Antibody Fv variants against UPF0367 protein SynRCC307_0258

The target is UPF0367 protein SynRCC307_0258 from Synechococcales: MFVVELSLKLSPMPISVQRKSLEAAQGLYGEIRQAMESGHPQLMDLRCEKSEEKQICLRSSEIVSVQLYEKSAMGAGSKRPGFSTGG

The starting Fv, numbered sequentially along each chain: VH: QVQLVQSGAEVKKPGSSVKVSCKASGYTFTDGAINWVRQAPGQGLEYLGIIFIFDLLTNYNEKFKGRVTITADKSTSTAYMELSSLRSEDTAVYYCARNLFDDDDDNGAMDVWGQGTMVTVSS VL: DVVMTQSPLSLPVTLGQPASISCRSSQSLQTNNNITSLYWFQQRPGQSPRRLIYQASNRDSGVPDRFSGSGSGTDFTLKISRVEAEDVGVYYCMQSMRLPKTFGQGTKLEIK

Co-folded model of the target and the binder:
Amino acid sequence: MFVVELSLKLSPMPISVQRKSLEAAQGLYGEIRQAMESGHPQLMDLRCEKSEEKQICLRSSEIVSVQLYEKSAMGAGSKRPGFSTGG
Amino acid sequence: QVQLVQSGAEVKKPGSSVKVSCKASGYTFTDGAINWVRQAPGQGLEYLGIIFIFDLLTNYNEKFKGRVTITADKSTSTAYMELSSLRSEDTAVYYCARNLFDDDDDNGAMDVWGQGTMVTVSS
Amino acid sequence: DVVMTQSPLSLPVTLGQPASISCRSSQSLQTNNNITSLYWFQQRPGQSPRRLIYQASNRDSGVPDRFSGSGSGTDFTLKISRVEAEDVGVYYCMQSMRLPKTFGQGTKLEIK
Repeated sequence: MFVVELSLKLSPMPISVQRKSLEAAQGLYGEIRQAMESGHPQLMDLRCEKSEEKQICLRSSEIVSVQLYEKSAMGAGSKRPGFSTGG
Repeated sequence: QVQLVQSGAEVKKPGSSVKVSCKASGYTFTDGAINWVRQAPGQGLEYLGIIFIFDLLTNYNEKFKGRVTITADKSTSTAYMELSSLRSEDTAVYYCARNLFDDDDDNGAMDVWGQGTMVTVSS
Repeated sequence: DVVMTQSPLSLPVTLGQPASISCRSSQSLQTNNNITSLYWFQQRPGQSPRRLIYQASNRDSGVPDRFSGSGSGTDFTLKISRVEAEDVGVYYCMQSMRLPKTFGQGTKLEIK
């Protein structure tokens, strides 16, 4: 599983969504980065492959950073910068 | 049995558009992605783009950005590729090919291909 | 874009003899988990491409064991230990590490 994690202006808690493949996570990362740069779309809806009931709506102007990392097999809260296609 | 079945051959005039369908069966459509690849007569394979079915997010080969649109309909398990402003150089066989993702294994890219759709652009 | 370069582009082989096809990428295809996003496809005359090898060295189900893939980083090889008549066709390598996916030019395998 790969995590796409966002930090928001004036919010201490980051938000995240997961994708099963590195390719899908890279695509989402790129789309978020483009929205941060252009300001469009103004609202983004994000869904999570691991938690399909999770729905996130964001203002693109409120995103400070986006990270992509492989989820650690040892724990859900662990962060590891980098990319992997192996699960 | 996993299968990708594409729409039939098309003959188009320059300046028009074509929309090719790719119907998936035998697997959970939302667990994968659909790539589009073309092959001009006597030539190699050329990548057009991909749609990830879960969120319908697309990525296009920059060479075709602005002319290619890839979509999918989850309810019919069908992906579509539309190419606009057709030119004679767009004459090719167009293929769809899937990626399948699951929690246990990334089976990699393009493991199953459609039969191909011949698109001929002539005046 | 990652450029994929195949060699040779034309490969006439005597039936029963080995064949070897080289593929070189303009960028490394290694991931942090040592997984290589390199694929080999066979296209028989008049047919759709068929995946033979995924992640550089894994044979797909139903692919004869005379086919093997190897390599890492930027240099990859597809080998056929004993060429059979059914192996006639065009062989493509492809990378899927970076978007857009890119193919090599193809290697046409023919029986002498």

All structures and binding changes described here are computed predictions, not experimental observations.

1. Problem: Does heavy-chain I50H/D55E weaken the interaction with the target? Solution: Yes, it is predicted to weaken it. In CDR-H2 of the starting design, which serves as the first parent, I50 grazes target E23 and D55 forms a salt bridge with target R19. The swaps put a polar ring at one position and lengthen the acid at the other. The variant cannot be placed reliably on the target, so neither swap can be singled out, and the parent stays.

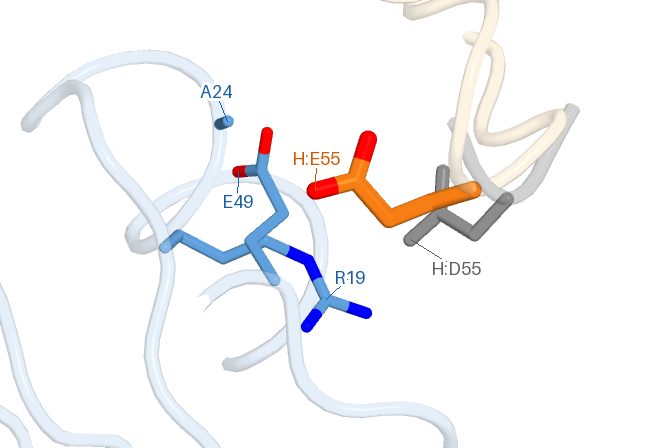
Heavy-chain D55E is overlaid on the parent's pose, with the old side chain gray, the new one orange, and target R19, A24 and E49 blue. Dashes in these pictures mark polar contacts in a single prediction; the discussion ignores those that don't recur across predictions.

2. Problem: Is light-chain T31Y a favourable change for binding? Solution: Yes, the prediction is favourable. The CDR-L1 threonine has no lasting contact, whereas tyrosine rests against target F2 and L22, probably because its larger ring can reach these hydrophobic residues. The pose also shifts: light-chain N32 gains a hydrogen bond to target E70, and light-chain M97 a backbone hydrogen bond to target Q26. This variant becomes the parent.

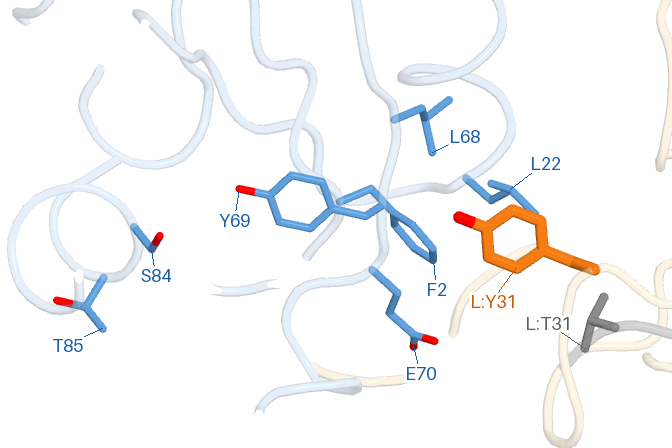
Light-chain T31Y is shown with target F2, L22, L68, Y69, E70, S84 and T85.

3. Problem: Is the heavy-chain F101Y variant predicted to be the better binder? Solution: No, it is predicted to be comparable. In CDR-H3, phenylalanine lies against target S21, and tyrosine against both K20 and S21. The ring they share seems to do the work on this target loop, with little benefit from the hydroxyl. The parent is unchanged.

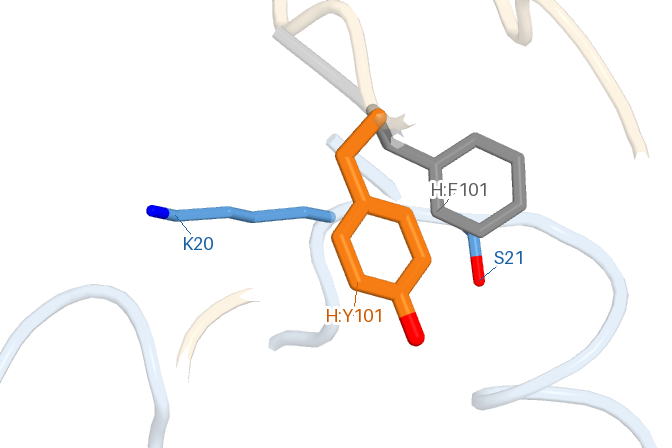
Heavy-chain F101Y is shown with target K20 and S21.

4. Problem: Does heavy-chain F54R with light-chain K101F weaken the interaction? Solution: Yes, predicted binding falls sharply. In the parent, F54 of CDR-H2 nestles against target R19, R47, C48 and E49, while K101 of CDR-L3 pairs with the charge of target E23. No dependable pose emerges for the variant. Placing arginine beside target arginines could be costly, as could removing the salt bridge, and both swaps are dropped.

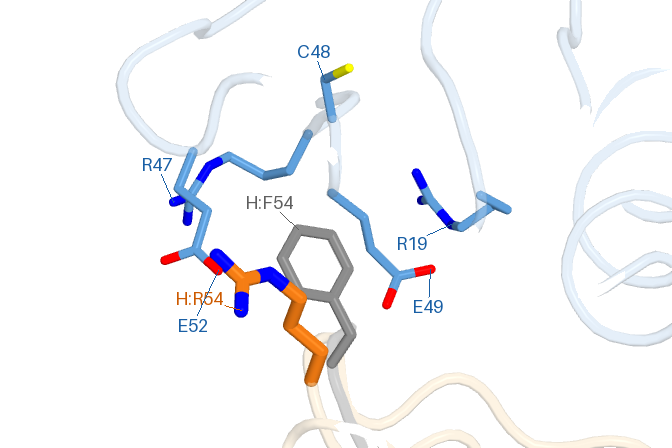
Heavy-chain F54R is overlaid on the parent's pose beside target R19, R47, C48, E49 and E52.

5. Problem: Could you say whether heavy-chain F54I/D106P favours binding? Solution: It is computed to be strongly unfavourable. Isoleucine lacks the flat ring that F54 sets against target R19 and the R47 to E49 loop. Proline may constrain CDR-H3, where D106 only brushes target F2 and L22. With the variant's placement uncertain, either explanation remains possible, and the parent stands.

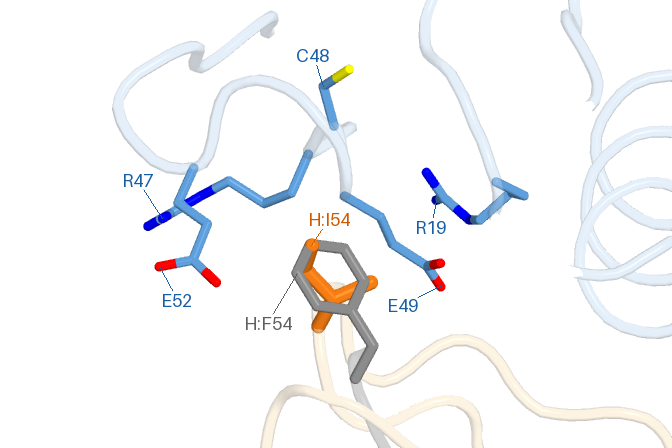
Heavy-chain F54I is shown with target R19, R47, C48, E49 and E52.

6. Problem: Is the variant combining heavy-chain F101G and light-chain N32L expected to bind better? Solution: No, it is expected to bind far worse. Glycine removes the ring that meets target S21, and leucine's side chain cannot make the hydrogen bond that N32 offers target E70. Either loss may matter, but there is no trustworthy structure to distinguish them. Neither swap is kept.

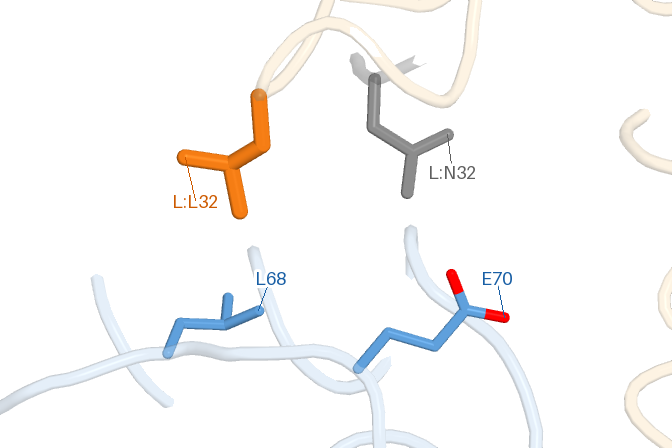
Light-chain N32L is shown with target L68 and E70.

7. Problem: Does heavy-chain T30N with light-chain S37Y weaken the interaction? Solution: No, the modelled interaction tightens. In CDR-H1, position 30 trades a glancing contact with target E49 for one with E52. In CDR-L1, tyrosine reaches target L22, where serine had no steady partner. Light-chain M97 and L99 also settle against target L22 and Q26, respectively, while light-chain N32 loses its bond to target E70 and light-chain I35 leaves target F2. Fuller burial of L22 is a plausible reason for the gain, though neither swap is tested alone. Both enter the new parent.

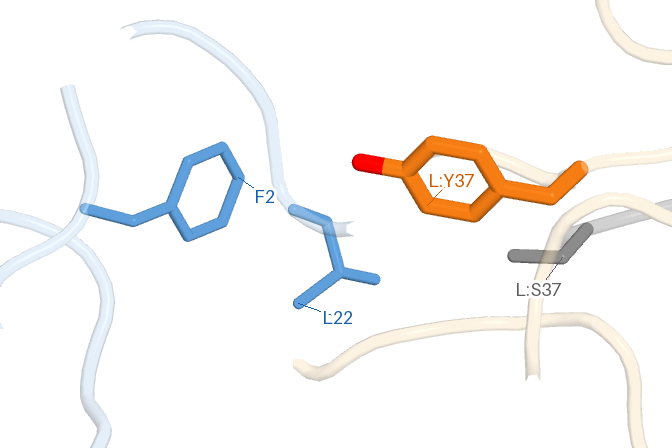
Light-chain S37Y is shown with target F2 and L22.

8. Problem: Is heavy-chain L57S with light-chain S96Y a favourable change? Solution: No, it is predicted to be highly unfavourable. L57 of CDR-H2 lies along the target helix at G27, L28 and E31, while S96 of CDR-L3 makes no consistent contact. The variant has no reliable pose. Serine may cover the helix poorly, or the added tyrosine may crowd its neighbours. The parent is retained.

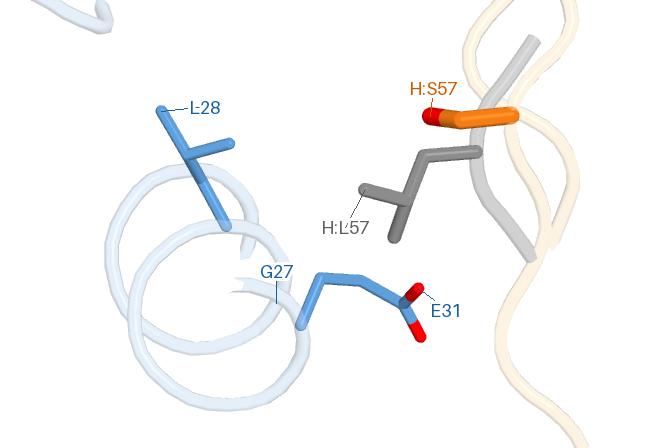
Heavy-chain L57S is overlaid on the parent's pose beside target G27, L28 and E31.

9. Problem: Is heavy-chain L57W/F101E predicted to give the better binder? Solution: No, it is predicted to be much worse. Tryptophan may be too bulky for leucine's place against target G27, L28 and E31. Glutamate gives up the ring that rests on target K20 and S21, even though its charge might seem to suit the lysine. The new contacts cannot be modelled with confidence, so the cause stays open and the pair is discarded.

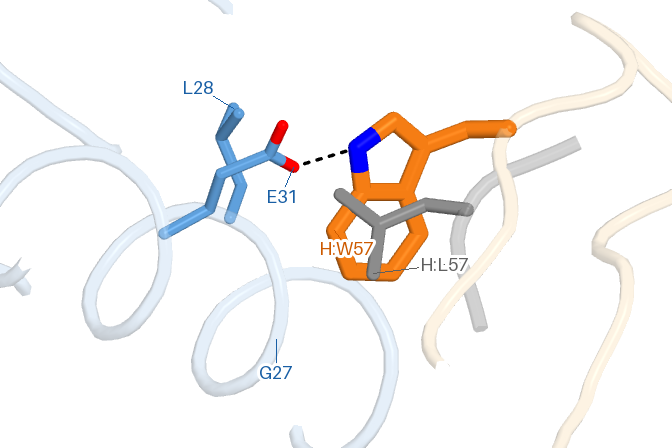
Heavy-chain L57W is shown with target G27, L28 and E31.

10. Problem: Does heavy-chain D55W weaken the interaction? Solution: Yes, the computed interaction is far weaker. Aspartate forms a salt bridge with target R19, which the large, uncharged tryptophan cannot do, and the variant finds no convincing placement. This lone swap shows that the position is sensitive, although lost charge and added bulk could both contribute. The parent keeps D55.

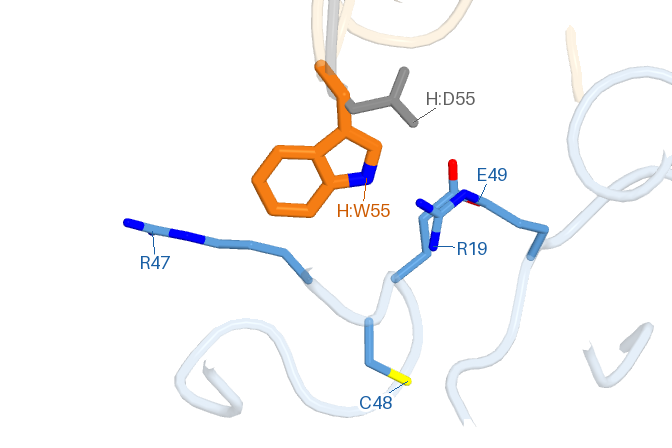
Heavy-chain D55W is shown with target R19, R47, C48 and E49.

11. Problem: Could you say whether heavy-chain F101Y with light-chain S96G favours binding? Solution: The prediction is neutral, neither favourable nor harmful. Tyrosine preserves the ring's contact with target K20 and S21 and adds a hydrogen bond to target E23. Light-chain position 96 has no stable contact as either serine or glycine. The extra bond brings no net gain in this pairing, and the parent stays.

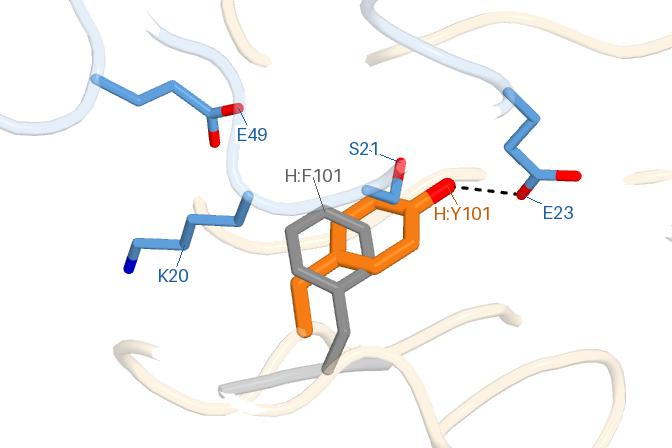
Heavy-chain F101Y is shown with target K20, S21, E23 and E49.

12. Problem: Is the variant with heavy-chain D102L and light-chain L99V expected to bind better? Solution: No, it is expected to bind worse. In CDR-H3, D102 skims target K20, whereas leucine has no regular contact, and neighbouring heavy-chain D103 loses its salt bridge to that lysine. In CDR-L3, L99 presses against target E23 and Q26, but the shorter valine scarcely reaches Q26. Lost charge pairing and looser packing may both count, and neither swap is carried forward.

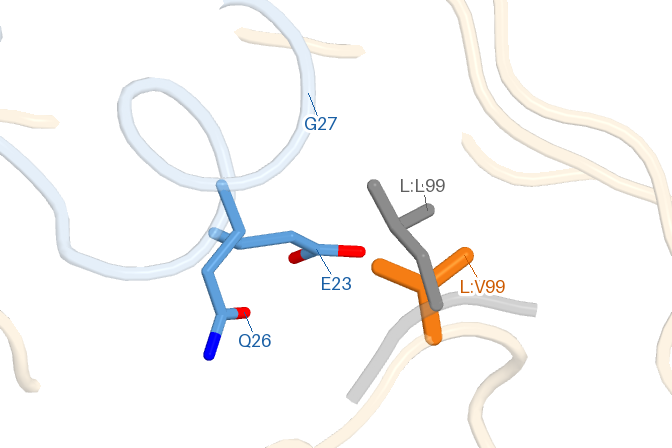
Light-chain L99V is shown with target E23, Q26 and G27.

13. Problem: Does heavy-chain F101Y/D102E weaken the interaction? Solution: No, the predicted interaction is essentially unaffected. The ring at 101 stays against target S21 but leaves K20, and glutamate at 102 loses aspartate's faint contact with that same lysine. Both swaps conserve the character of the side chain, which may explain the tolerance. The parent remains as it is.

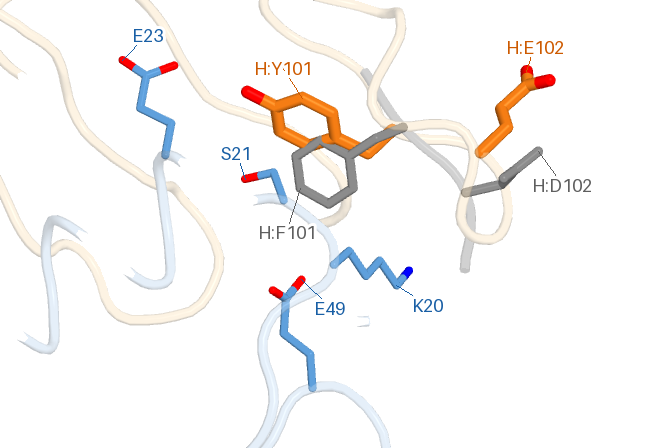
Heavy-chain F101Y/D102E is shown with target K20, S21, E23 and E49.

14. Problem: Is heavy-chain L57Y a favourable change for binding? Solution: No, it is modelled as very unfavourable. Leucine covers target G27, L28 and E31, while tyrosine retains only E31. A glycine leaves a shallow hollow on a helix, and this one appears to suit a compact aliphatic group better than a long, rigid ring. The swap is set aside.

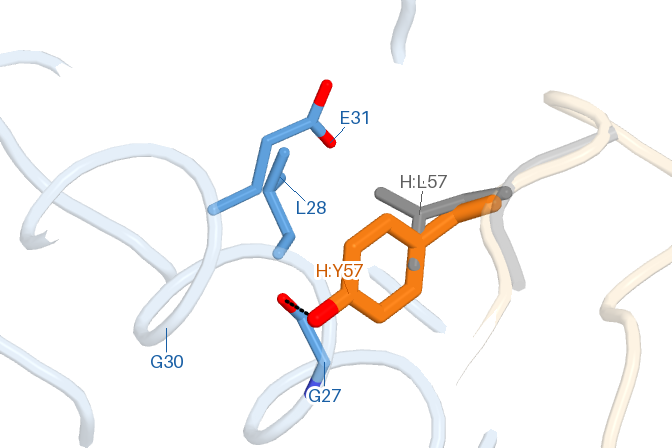
Heavy-chain L57Y is shown with target G27, L28, G30 and E31.

15. Problem: Is heavy-chain D55T with light-chain Y31F predicted to give the better binder? Solution: No, it is predicted to be far worse. Threonine replaces the salt bridge to target R19 with marginal contacts to R19 and E49, and adjacent heavy-chain F54 loses its packing against target R19 and C48. Light-chain F31 still meets target F2 and L22, and also lies against E70. The contacts point toward disruption of CDR-H2, although an effect of the missing tyrosine hydroxyl cannot be excluded. The parent stands.

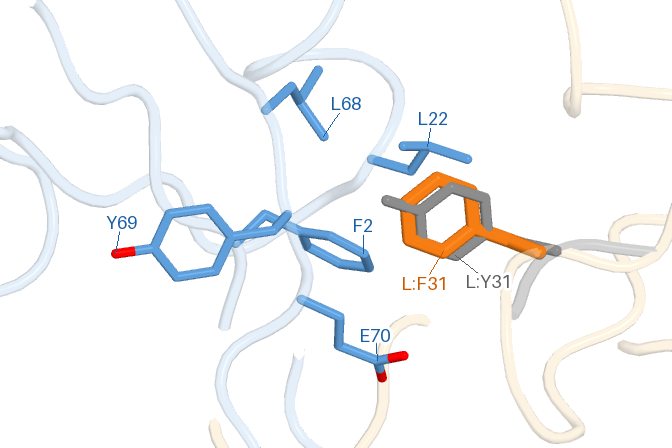
Light-chain Y31F is shown with target F2, L22, L68, Y69 and E70.

16. Problem: Does heavy-chain L57T weaken the interaction? Solution: Yes, it is predicted to weaken it greatly. Threonine keeps leucine's contact with target E31 but gives up G27 and L28. It is probably too short and polar to cover this face of the helix, so it loses the same contacts as the much larger tyrosine. The swap is not kept.

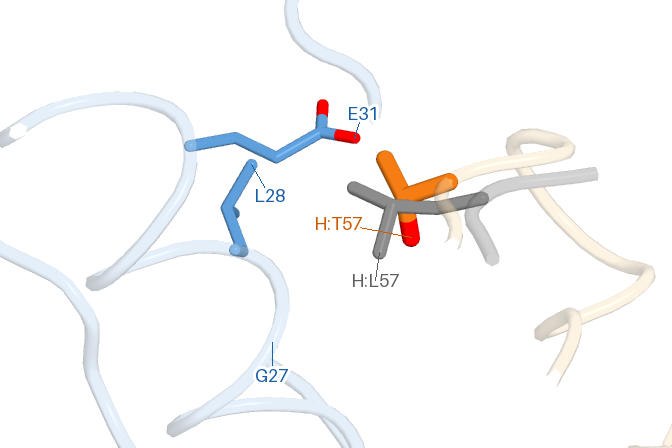
Heavy-chain L57T is shown with target G27, L28 and E31.

17. Problem: Could you say whether heavy-chain L57I/F101Y favours binding? Solution: Yes, it is computed to be favourable. Isoleucine meets target G27, L28 and E31 as leucine does, and tyrosine meets target K20 and S21 as phenylalanine does, so the contacts do not explain the gain. F101Y alone is neutral in an earlier parent, which suggests that isoleucine fits the helix more snugly, but L57I is not tested separately. The variant becomes the parent with both swaps.

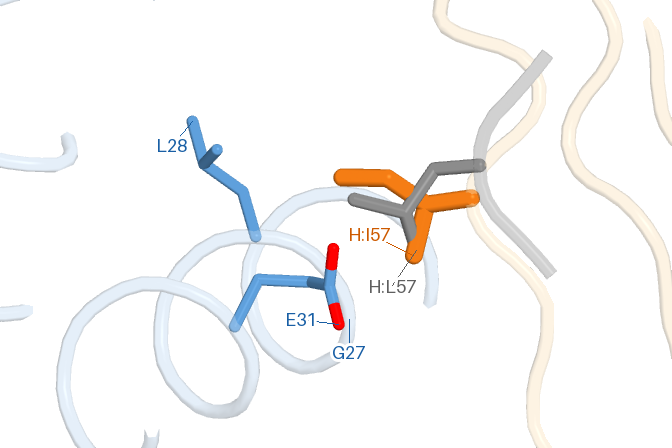
Heavy-chain L57I is shown with target G27, L28 and E31.

18. Problem: Is the light-chain K101R variant predicted to be the better binder? Solution: No, it is predicted to be much worse. Lysine and arginine both lie against target E23 and form a salt bridge with it, but light-chain Y31 loses a hydrogen bond to the backbone of target E70. Arginine's broader tip may nudge the light chain out of position, though the contacts hardly account for so large a drop. The parent keeps lysine.

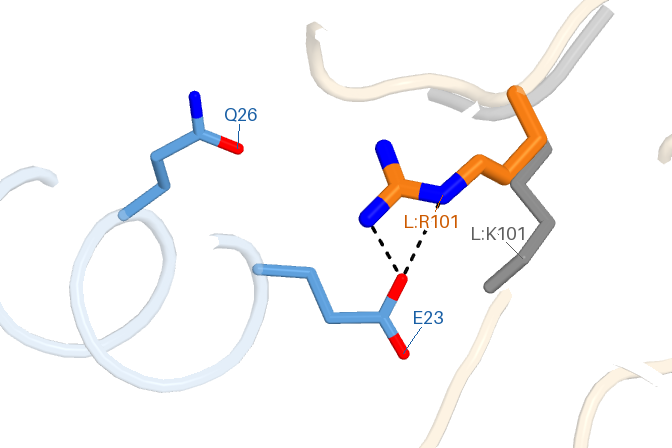
Light-chain K101R is shown with target E23 and Q26.

The best design overall is variant 17, which carries heavy-chain T30N/L57I/F101Y and light-chain T31Y/S37Y. It has a confidently modelled interface and is predicted to bind far better than the start.

Its sequence is: VH: QVQLVQSGAEVKKPGSSVKVSCKASGYTFNDGAINWVRQAPGQGLEYLGIIFIFDLITNYNEKFKGRVTITADKSTSTAYMELSSLRSEDTAVYYCARNLYDDDDDNGAMDVWGQGTMVTVSS VL: DVVMTQSPLSLPVTLGQPASISCRSSQSLQYNNNITYLYWFQQRPGQSPRRLIYQASNRDSGVPDRFSGSGSGTDFTLKISRVEAEDVGVYYCMQSMRLPKTFGQGTKLEIK

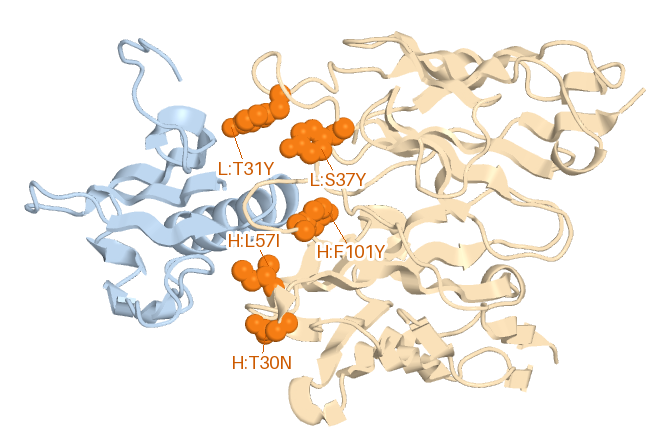
The whole final complex is shown with the target pale blue, the binder pale orange, and side chains that differ from the start as orange spheres.

For this target, the predictions favour a closely fitted heavy-chain CDR-H2. That means a medium-sized aliphatic residue at 57 against target G27, L28 and E31, aspartate at 55 for target R19, and an aromatic ring at 54 against target R19 and the R47 to E49 loop. The evidence for 54 comes only from paired swaps. At heavy-chain 101, either phenylalanine or tyrosine suits target K20 and S21.

On the light chain, they favour tyrosines at 31 and 37 around target L22, with 31 also reaching target F2 and E70. Leucine at 99 lies against target E23 and Q26, and lysine at 101 pairs with E23. In the final model, heavy-chain F52 and N99 also engage target E23, and heavy-chain D31 and D103 pair with target K20, though these positions are never varied.

The predictions argue against small polar or large aromatic residues at heavy-chain 57, against replacing heavy-chain F54 or D55, and against treating arginine as interchangeable with lysine at light-chain 101.